The starting design is an antibody Fv modelled against 6,7-dimethyl-8-ribityllumazine synthase from Alphaproteobacteria, where it sits across a mostly helical surface and the adjoining loops. All structures and outcomes here are computational predictions, not measurements, and it would take experiments to confirm them.

Target sequence: MNKVLIVEATLHPDTADALSSAVRFVLEQNGIEYERVQVSGIFEIPAAVSIALDAFDYDGAIVVGSLIGQESITLNTIYQECARGVNDISIHFSLPIGFGIFMVENEAQALEQASAIGKQAATCCLELIKIKNLYQSFHNDSGSGYKN

Starting design: VH: EVQLQQSGPELVQPGASVKISCKTSGYDFDAYSIHWVKQSHGKSLEWIGGIHPDDDETSYKQSFKDKATLTVDKSSSTAYMELNSLTSEDSAVYYCATAGHIYWGQGTLVTVSA VL: DILLTQSPAILSVSPGERVSFSCRASQSIDTYLHWFQQRINGSPRLLIEYATTSLSGIPSRFSGSGSGTDFTLTINSVESEDIADYYCQQKKEDPRTFGSGTKLEIK

Predicted complex (target, then binder):
Amino acid sequence: MNKVLIVEATLHPDTADALSSAVRFVLEQNGIEYERVQVSGIFEIPAAVSIALDAFDYDGAIVVGSLIGQESITLNTIYQECARGVNDISIHFSLPIGFGIFMVENEAQALEQASAIGKQAATCCLELIKIKNLYQSFHNDSGSGYKN
Amino acid sequence: EVQLQQSGPELVQPGASVKISCKTSGYDFDAYSIHWVKQSHGKSLEWIGGIHPDDDETSYKQSFKDKATLTVDKSSSTAYMELNSLTSEDSAVYYCATAGHIYWGQGTLVTVSA
Amino acid sequence: DILLTQSPAILSVSPGERVSFSCRASQSIDTYLHWFQQRINGSPRLLIEYATTSLSGIPSRFSGSGSGTDFTLTINSVESEDIADYYCQQKKEDPRTFGSGTKLEIK
């Protein structure tokens, strides 16, 4: 049974709820168990994933959250460092991670996009899990028998 | 375009119940909470509660827990609020609003006869 | 419940004047304070979210400031279409609460 970690940034609660609902919908439709961890902002997300991985085994993770405000060097840097940190964890641990973090100017824009982004992040996570399982079946094959 | 269309005005007797509808369109209804707000004549706005369609989770202001019941019908993208045991103090305009209180219905006037 | 106190109850100004609306919370709500406009016979309209962020389509003459317990909505040059009631709302905690409102009038 696959189990997925959902890490949710909740600084904007109504948008966070919409993202979480979209993710959970996809996971439930696919019979996937999940656990939820909430953090305040997106900058905490890479650390929360890392901490959770030290404690428990997950087949994948999904990270969601919004960064709302006028585009600035500060907001772009926060977004970029979150994305880099999540990507570093995914590559280092070969962990499927669906990425549903985005920037918009206001909450109305965030809510317009939240459902689609959450569903896409969950779908991407499940696709990477399938890829990982496929290639792990090759590793688990003791087909070191004859050649030719 | 997001739209919330509420049911029409209600004139009811004390002690009766009324059920107000809020038909939504233009967004993914299942993904977002719907909130209800009361506005008595010439008074401020008062949050009644909210409901999330995906799991029917509700939250109410304490003073409305025994007064209002929030439900949704996902197949018609419609939210409902039922008010019971009406008194003249329940006479007001009632609004539905989306998550974030960004989009609002036009309001439903409820008048409880004196 | 978090009490929001708006002052003054009525603002009476001439077109082109700068006007400020005050909202004070009974406890810290960080930046979880939102401003609404309601014209006569209209539904509330969200203007400013999270204390300072304007929604799309809101005229640039509207701005919000503050954090913690003291918040301000400012119109830097009032126009006749701004005649309305203005409400603050907190979403830090349920039950979400609104202030009593400030009515803007044109002299």

Numbering runs sequentially along each chain, without an antibody scheme. Binder residues are labelled heavy-chain or light-chain, and all others belong to the target.

Heavy-chain Asp28 and Asp54 form salt bridges with target Lys119 and Arg24, while heavy-chain Tyr32 lies against Ala18 and Leu111. Target Asp14 meets the CDR-H3 backbone and light-chain Lys91 and Arg96. The light chain also covers Leu11 to Pro13, Asn106 and Glu107.

## Candidate 1: light-chain p.Glu49Gln

Light-chain Glu49, a framework residue, rests on target Asn106 and Glu107 and hydrogen-bonds to the Glu107 backbone, bringing two negative charges close. Changing it to glutamine is expected to hurt binding. No reliable pose emerges, and the contacts do not explain why removing an apparent repulsion costs anything.

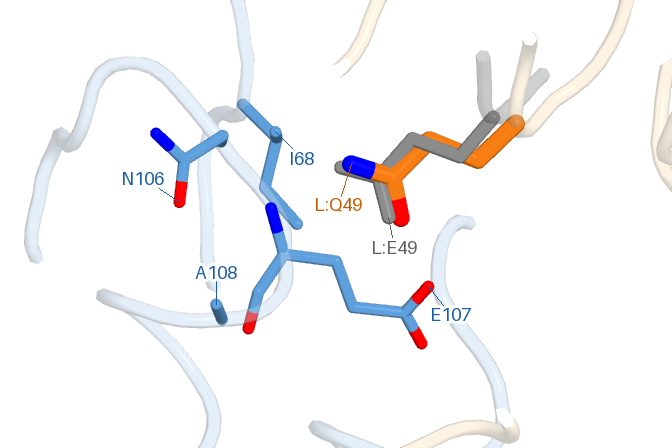
Light-chain p.Glu49Gln near target Asn106 and Glu107, with the old side chain gray, the new one orange and target residues blue. Here and below, any dashes link polar atoms that lie close in one sampled model; the text goes by what most predictions agree on, which may be fewer bonds.

## Candidate 2: light-chain p.Tyr50Asn

In CDR-L2, light-chain Tyr50 lies against target His12 and Glu107 and hydrogen-bonds to the latter. Asparagine here is expected to hurt, and the model cannot place the Fv with confidence. The shorter side chain probably cannot match the ring's surface and reach.

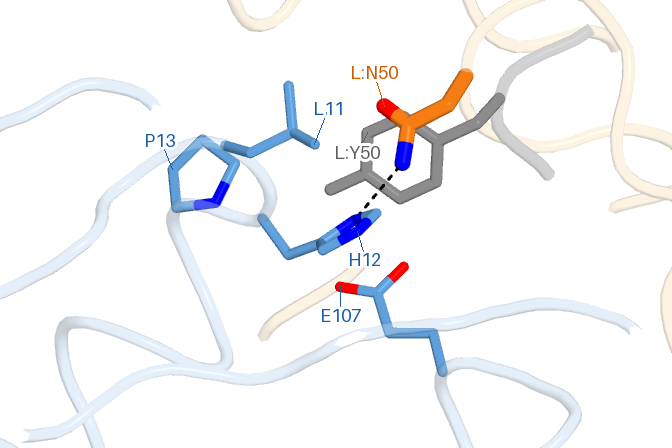
Light-chain p.Tyr50Asn beside target His12 and Glu107.

## Candidate 3: light-chain p.Ser54Leu

Light-chain Ser54, also in CDR-L2, has no consistent contact with the target. Replacing it with leucine is expected to hurt. The pose becomes uncertain, for reasons the contacts do not reveal.

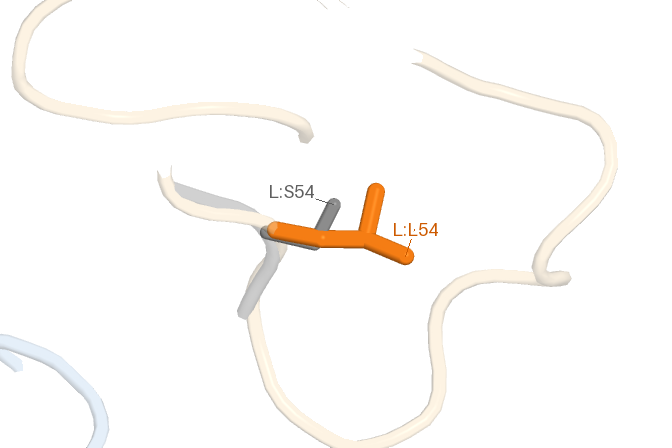
Light-chain p.Ser54Leu, with no target residue near enough to draw.

## Candidate 4: light-chain p.Glu49His

Histidine takes the place of light-chain Glu49 against target Asn106 and Glu107. This too is expected to hurt, with no dependable pose. The ring may be unable to reproduce glutamate's hydrogen bond to the target backbone.

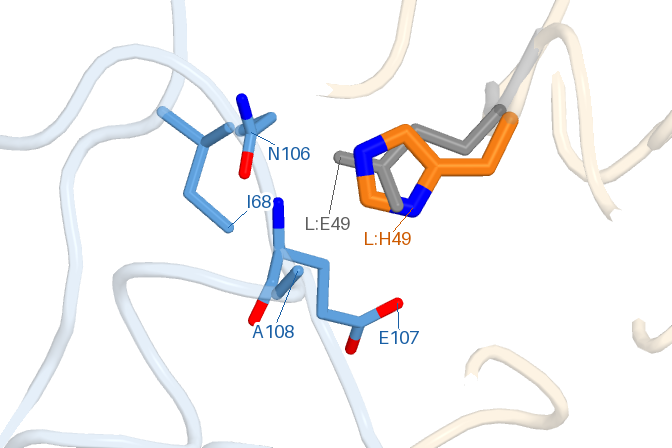
Light-chain p.Glu49His, overlaid on the earlier design's pose, near target Asn106 and Glu107.

## Candidate 5: heavy-chain p.Tyr32Gln

Heavy-chain Tyr32, in CDR-H1, touches target Ala18 and Leu111 and hydrogen-bonds to the backbone of Leu111 and Ser115. Glutamine is expected to help, making this the best design so far. It retains only the packing against Leu111, so the gain does not come from added contacts. A slimmer, flexible side chain may fit more easily against the helix.

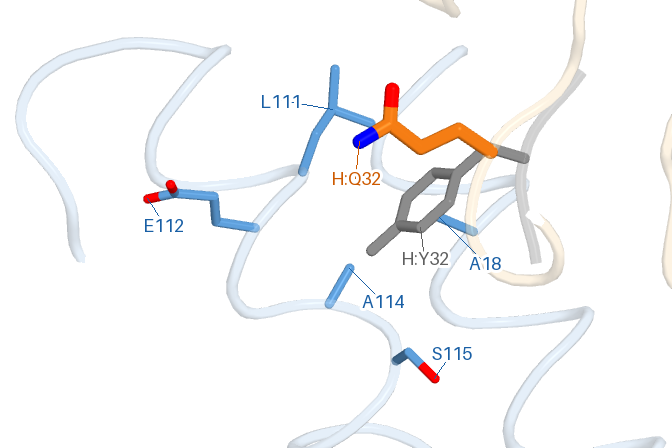
Heavy-chain p.Tyr32Gln among target Ala18, Leu111 and Ser115.

## Candidate 6: heavy-chain p.Asp28Tyr and light-chain p.Tyr50Asp

In the best design so far, heavy-chain Asp28 of CDR-H1 only grazes target Ser115, while light-chain Tyr50 holds His12 and Glu107. Together the mutations are expected to hurt badly, and no trustworthy pose remains. Trading a ring for an acid beside Glu107 is a plausible cause, but the two effects cannot be separated.

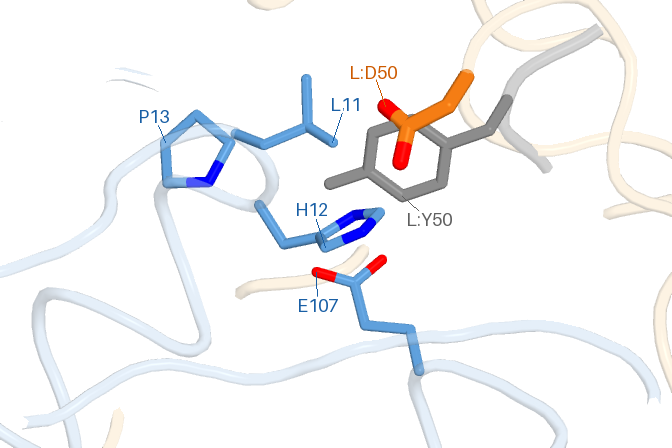
Light-chain p.Tyr50Asp beside target His12 and Glu107.

## Candidate 7: heavy-chain p.Gly100Tyr

Heavy-chain Gly100, in CDR-H3, hydrogen-bonds to target Asp14 through its backbone. Introducing tyrosine is expected to hurt severely. The complex has no settled pose, probably because a large ring does not fit where the loop runs so close to the target.

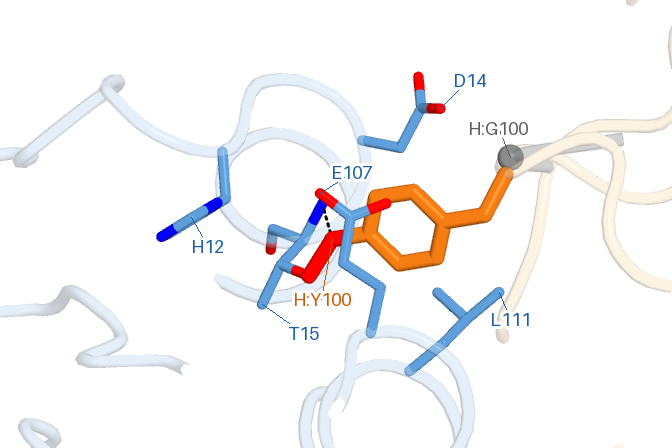
Heavy-chain p.Gly100Tyr near target Asp14, Glu107 and Leu111.

## Candidate 8: heavy-chain p.His52Lys and p.Gly100Ala

Heavy-chain His52, in CDR-H2, leans on target Asp17, and heavy-chain Gly100 makes its backbone bond to Asp14. The pair of mutations is expected to help, and both join glutamine at heavy-chain 32 in the best design so far.

The lysine forms a salt bridge with Asp17. The alanine keeps the backbone bond and adds packing against Asp14 and Glu107, although light-chain Lys91 loses its salt bridge to Glu107. Complementary charge and a small gap filled by a methyl group could each contribute, but neither mutation is tested alone.

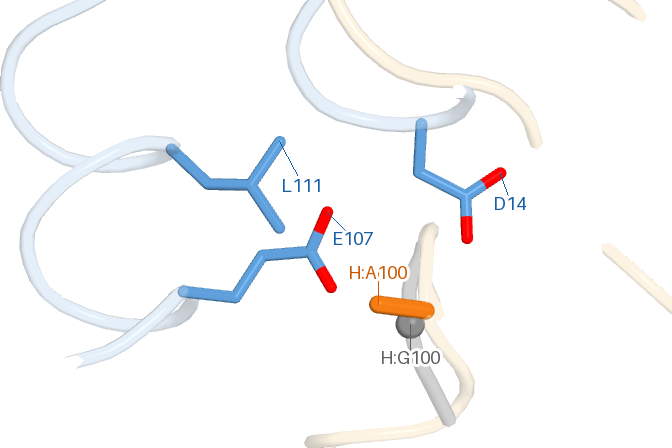
Heavy-chain p.Gly100Ala beside target Asp14, Glu107 and Leu111.

## Candidate 9: heavy-chain p.Gln32Glu

Heavy-chain Gln32 rests against target Leu111. Glutamate is nearly the same shape, yet it is expected to hurt greatly and leaves the pose unresolved. Burying a charge against leucine is probably costly, and glutamate cannot donate a hydrogen bond to a backbone carbonyl as glutamine and tyrosine can.

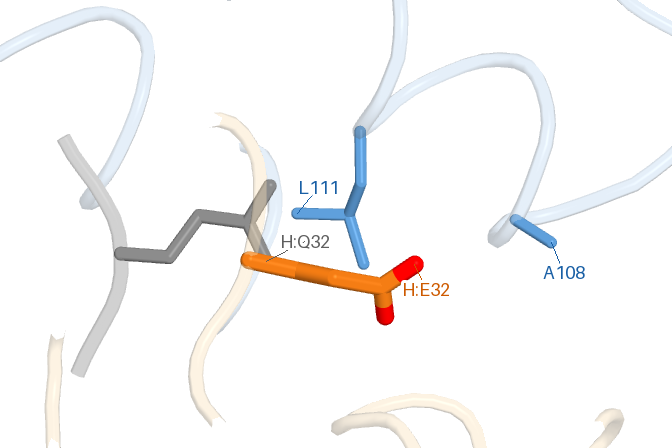
Heavy-chain p.Gln32Glu near target Ala108 and Leu111.

## Candidate 10: light-chain p.Tyr50Arg

Arginine replaces light-chain Tyr50 where it contacts target His12 and Glu107. The change is expected to hurt badly, with no credible placement of the Fv. A charge opposite to that of Glu107 seems a poor substitute for the ring's fit.

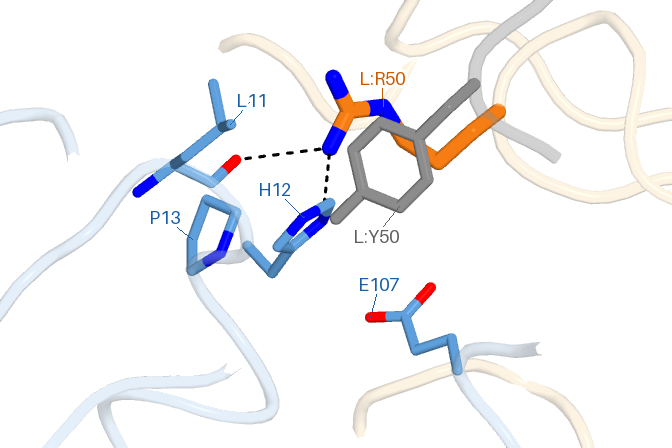
Light-chain p.Tyr50Arg beside target His12 and Glu107.

## Candidate 11: light-chain p.Tyr32Glu

Light-chain Tyr32, in CDR-L1, lies on target Pro13 and hydrogen-bonds to the Leu11 backbone. Glutamate here is expected to hurt substantially, and the pose is again uncertain. Aromatic rings stack well on proline, and an acid likely gives up both that packing and the hydroxyl's bond.

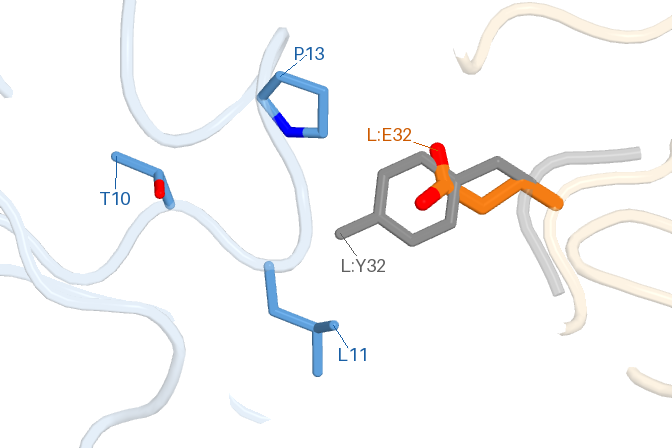
Light-chain p.Tyr32Glu near target Leu11 and Pro13.

## Candidate 12: heavy-chain p.Ile102Arg

Heavy-chain Ile102, in CDR-H3, makes a nonpolar contact with target Ala108. A switch to arginine is expected to hurt severely. No firm pose results, suggesting that this spot suits a compact hydrophobic group better than a long charged one, despite the glutamates nearby.

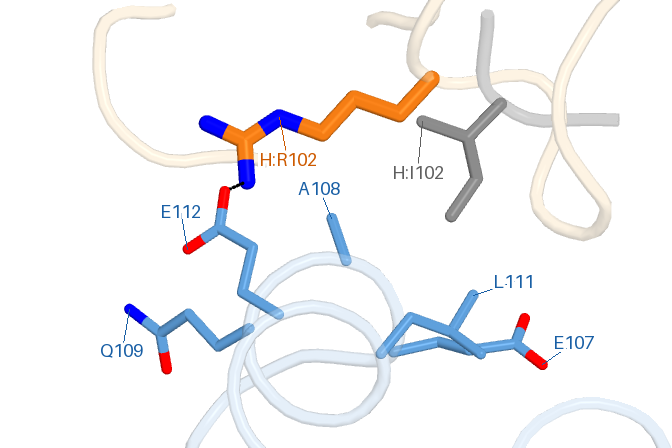
Heavy-chain p.Ile102Arg near target Glu107, Ala108 and Glu112.

## Candidate 13: heavy-chain p.Ala31Tyr

Heavy-chain Ala31, in CDR-H1, only brushes target Ala18, Ser21 and Ser115. Tyrosine is expected to help greatly, and it is carried into the best design so far.

The ring packs against Ser21, Ala22, Phe25, Ser115 and Lys119, and the residue hydrogen-bonds to Lys119. It appears to fill a space between two helices that alanine leaves empty, outweighing the loss of the salt bridge from heavy-chain Asp28 to Lys119.

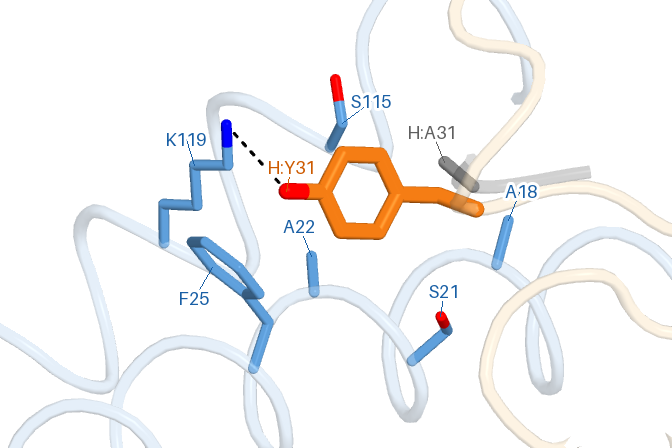
Heavy-chain p.Ala31Tyr among target Ser21, Ala22, Phe25, Ser115 and Lys119.

## Candidate 14: heavy-chain p.Lys52Phe and light-chain p.Tyr50Phe

Heavy-chain Lys52 pairs with target Asp17, and light-chain Tyr50 packs on His12 and Glu107 while hydrogen-bonding to Glu107. Making both phenylalanine is expected to hurt badly.

The heavy-chain ring touches Asp17 and Ser21 without a salt bridge, and the light-chain ring keeps its packing without the hydrogen bond. Elsewhere, heavy-chain Tyr31 loses its bond to Lys119, and heavy-chain Asp54 loses its Ser21 packing and Arg24 salt bridge. These polar losses likely explain the result, though neither mutation can be singled out.

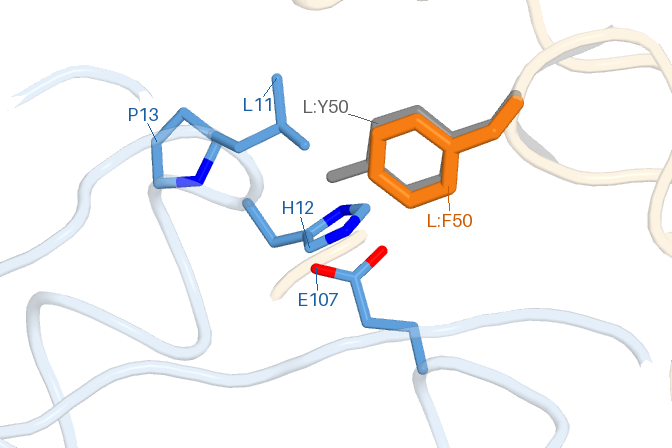
Light-chain p.Tyr50Phe beside target His12 and Glu107.

## Candidate 15: light-chain p.Glu49Tyr

Light-chain Glu49, still against target Asn106 and bonded to the Glu107 backbone, becomes tyrosine. This is expected to hurt greatly and yields no reliable pose. With amide and ring replacements all faring worse, glutamate's particular hydrogen-bonding geometry may matter more than the nearby like charge.

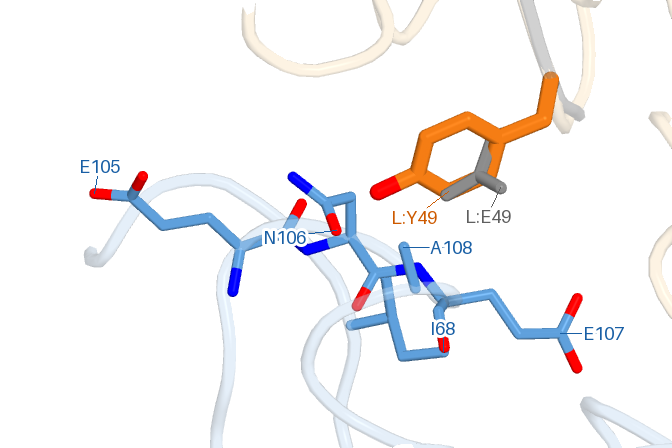
Light-chain p.Glu49Tyr, overlaid on the earlier design's pose, near target Asn106 and Glu107.

## Candidate 16: heavy-chain p.Tyr31Ser

Heavy-chain Tyr31 spans target Ser21, Ala22, Phe25, Ser115 and Lys119. Shrinking it to serine is expected to hurt severely. Serine makes only glancing contact with Ala18 and Ser115, so a hydroxyl seems of little use without the ring's bulk and reach.

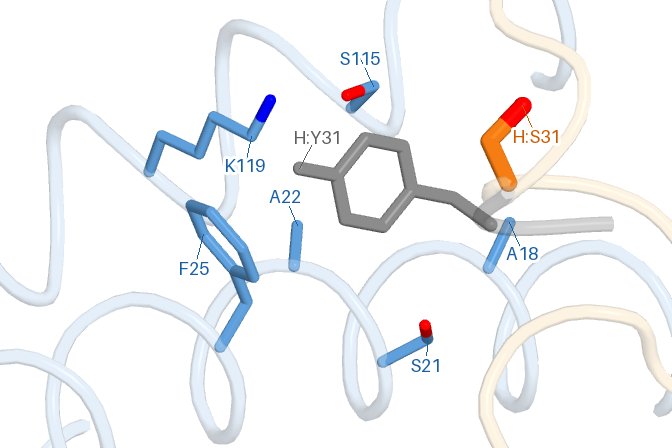
Heavy-chain p.Tyr31Ser near target Ala18, Phe25, Ser115 and Lys119.

## Candidate 17: heavy-chain p.Tyr31Glu

Glutamate replaces heavy-chain Tyr31, which packs between the helices and hydrogen-bonds to target Lys119. It is expected to hurt, though less than serine. It packs on Ser21, Ala22 and Ser115, hydrogen-bonds to Ser115 and forms a salt bridge with Lys119. However, it misses Phe25, and heavy-chain Asp28 loses its bond to Ser115. Length and charge apparently make up for only part of the aromatic packing.

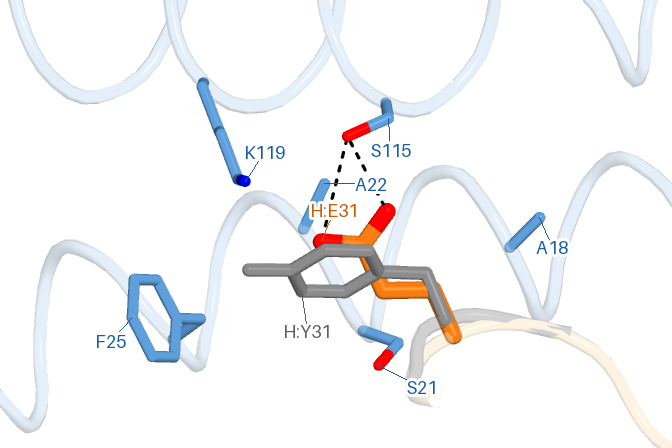
Heavy-chain p.Tyr31Glu among target Ser21, Phe25, Ser115 and Lys119.

## The resulting design

Candidate 13 is the best overall, carrying heavy-chain p.Ala31Tyr, p.Tyr32Gln, p.His52Lys and p.Gly100Ala with an unchanged light chain. It is predicted to bind far better than the starting design, and its interface is modelled with confidence. In this model, heavy-chain Gln32 also hydrogen-bonds to the target Leu111 backbone, and light-chain Lys91 again pairs with Glu107.

Final design: VH: EVQLQQSGPELVQPGASVKISCKTSGYDFDYQSIHWVKQSHGKSLEWIGGIKPDDDETSYKQSFKDKATLTVDKSSSTAYMELNSLTSEDSAVYYCATAAHIYWGQGTLVTVSA VL: DILLTQSPAILSVSPGERVSFSCRASQSIDTYLHWFQQRINGSPRLLIEYATTSLSGIPSRFSGSGSGTDFTLTINSVESEDIADYYCQQKKEDPRTFGSGTKLEIK

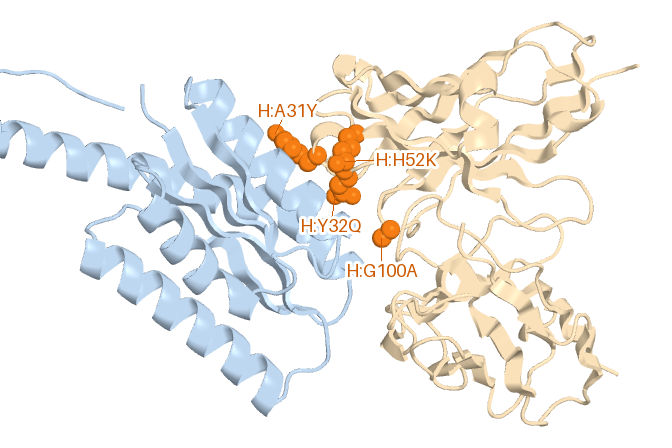
The whole final complex, with the target pale blue, the binder pale orange and side chains that differ from the start as orange spheres.

## What this target wants

The predictions favor tyrosine at heavy-chain 31, reaching target Phe25 and Lys119, and neutral glutamine at heavy-chain 32 against Leu111. In CDR-H3 they favor a small residue at heavy-chain 100 and hydrophobic isoleucine at heavy-chain 102. Complementary charges complete the modelled interface: heavy-chain Lys52 with Asp17, heavy-chain Asp54 with Arg24, and light-chain Lys91 and Arg96 with Asp14. Light-chain Tyr32 and Tyr50 supply both packing and hydrogen bonds, and light-chain Glu49 is favored despite lying near Glu107.

The predictions disfavor a bulky ring at heavy-chain 100, a short side chain at heavy-chain 31 and leucine at light-chain 54. They also argue against trading a well-packed neutral residue for a charged one, even when an opposite charge waits nearby on the target.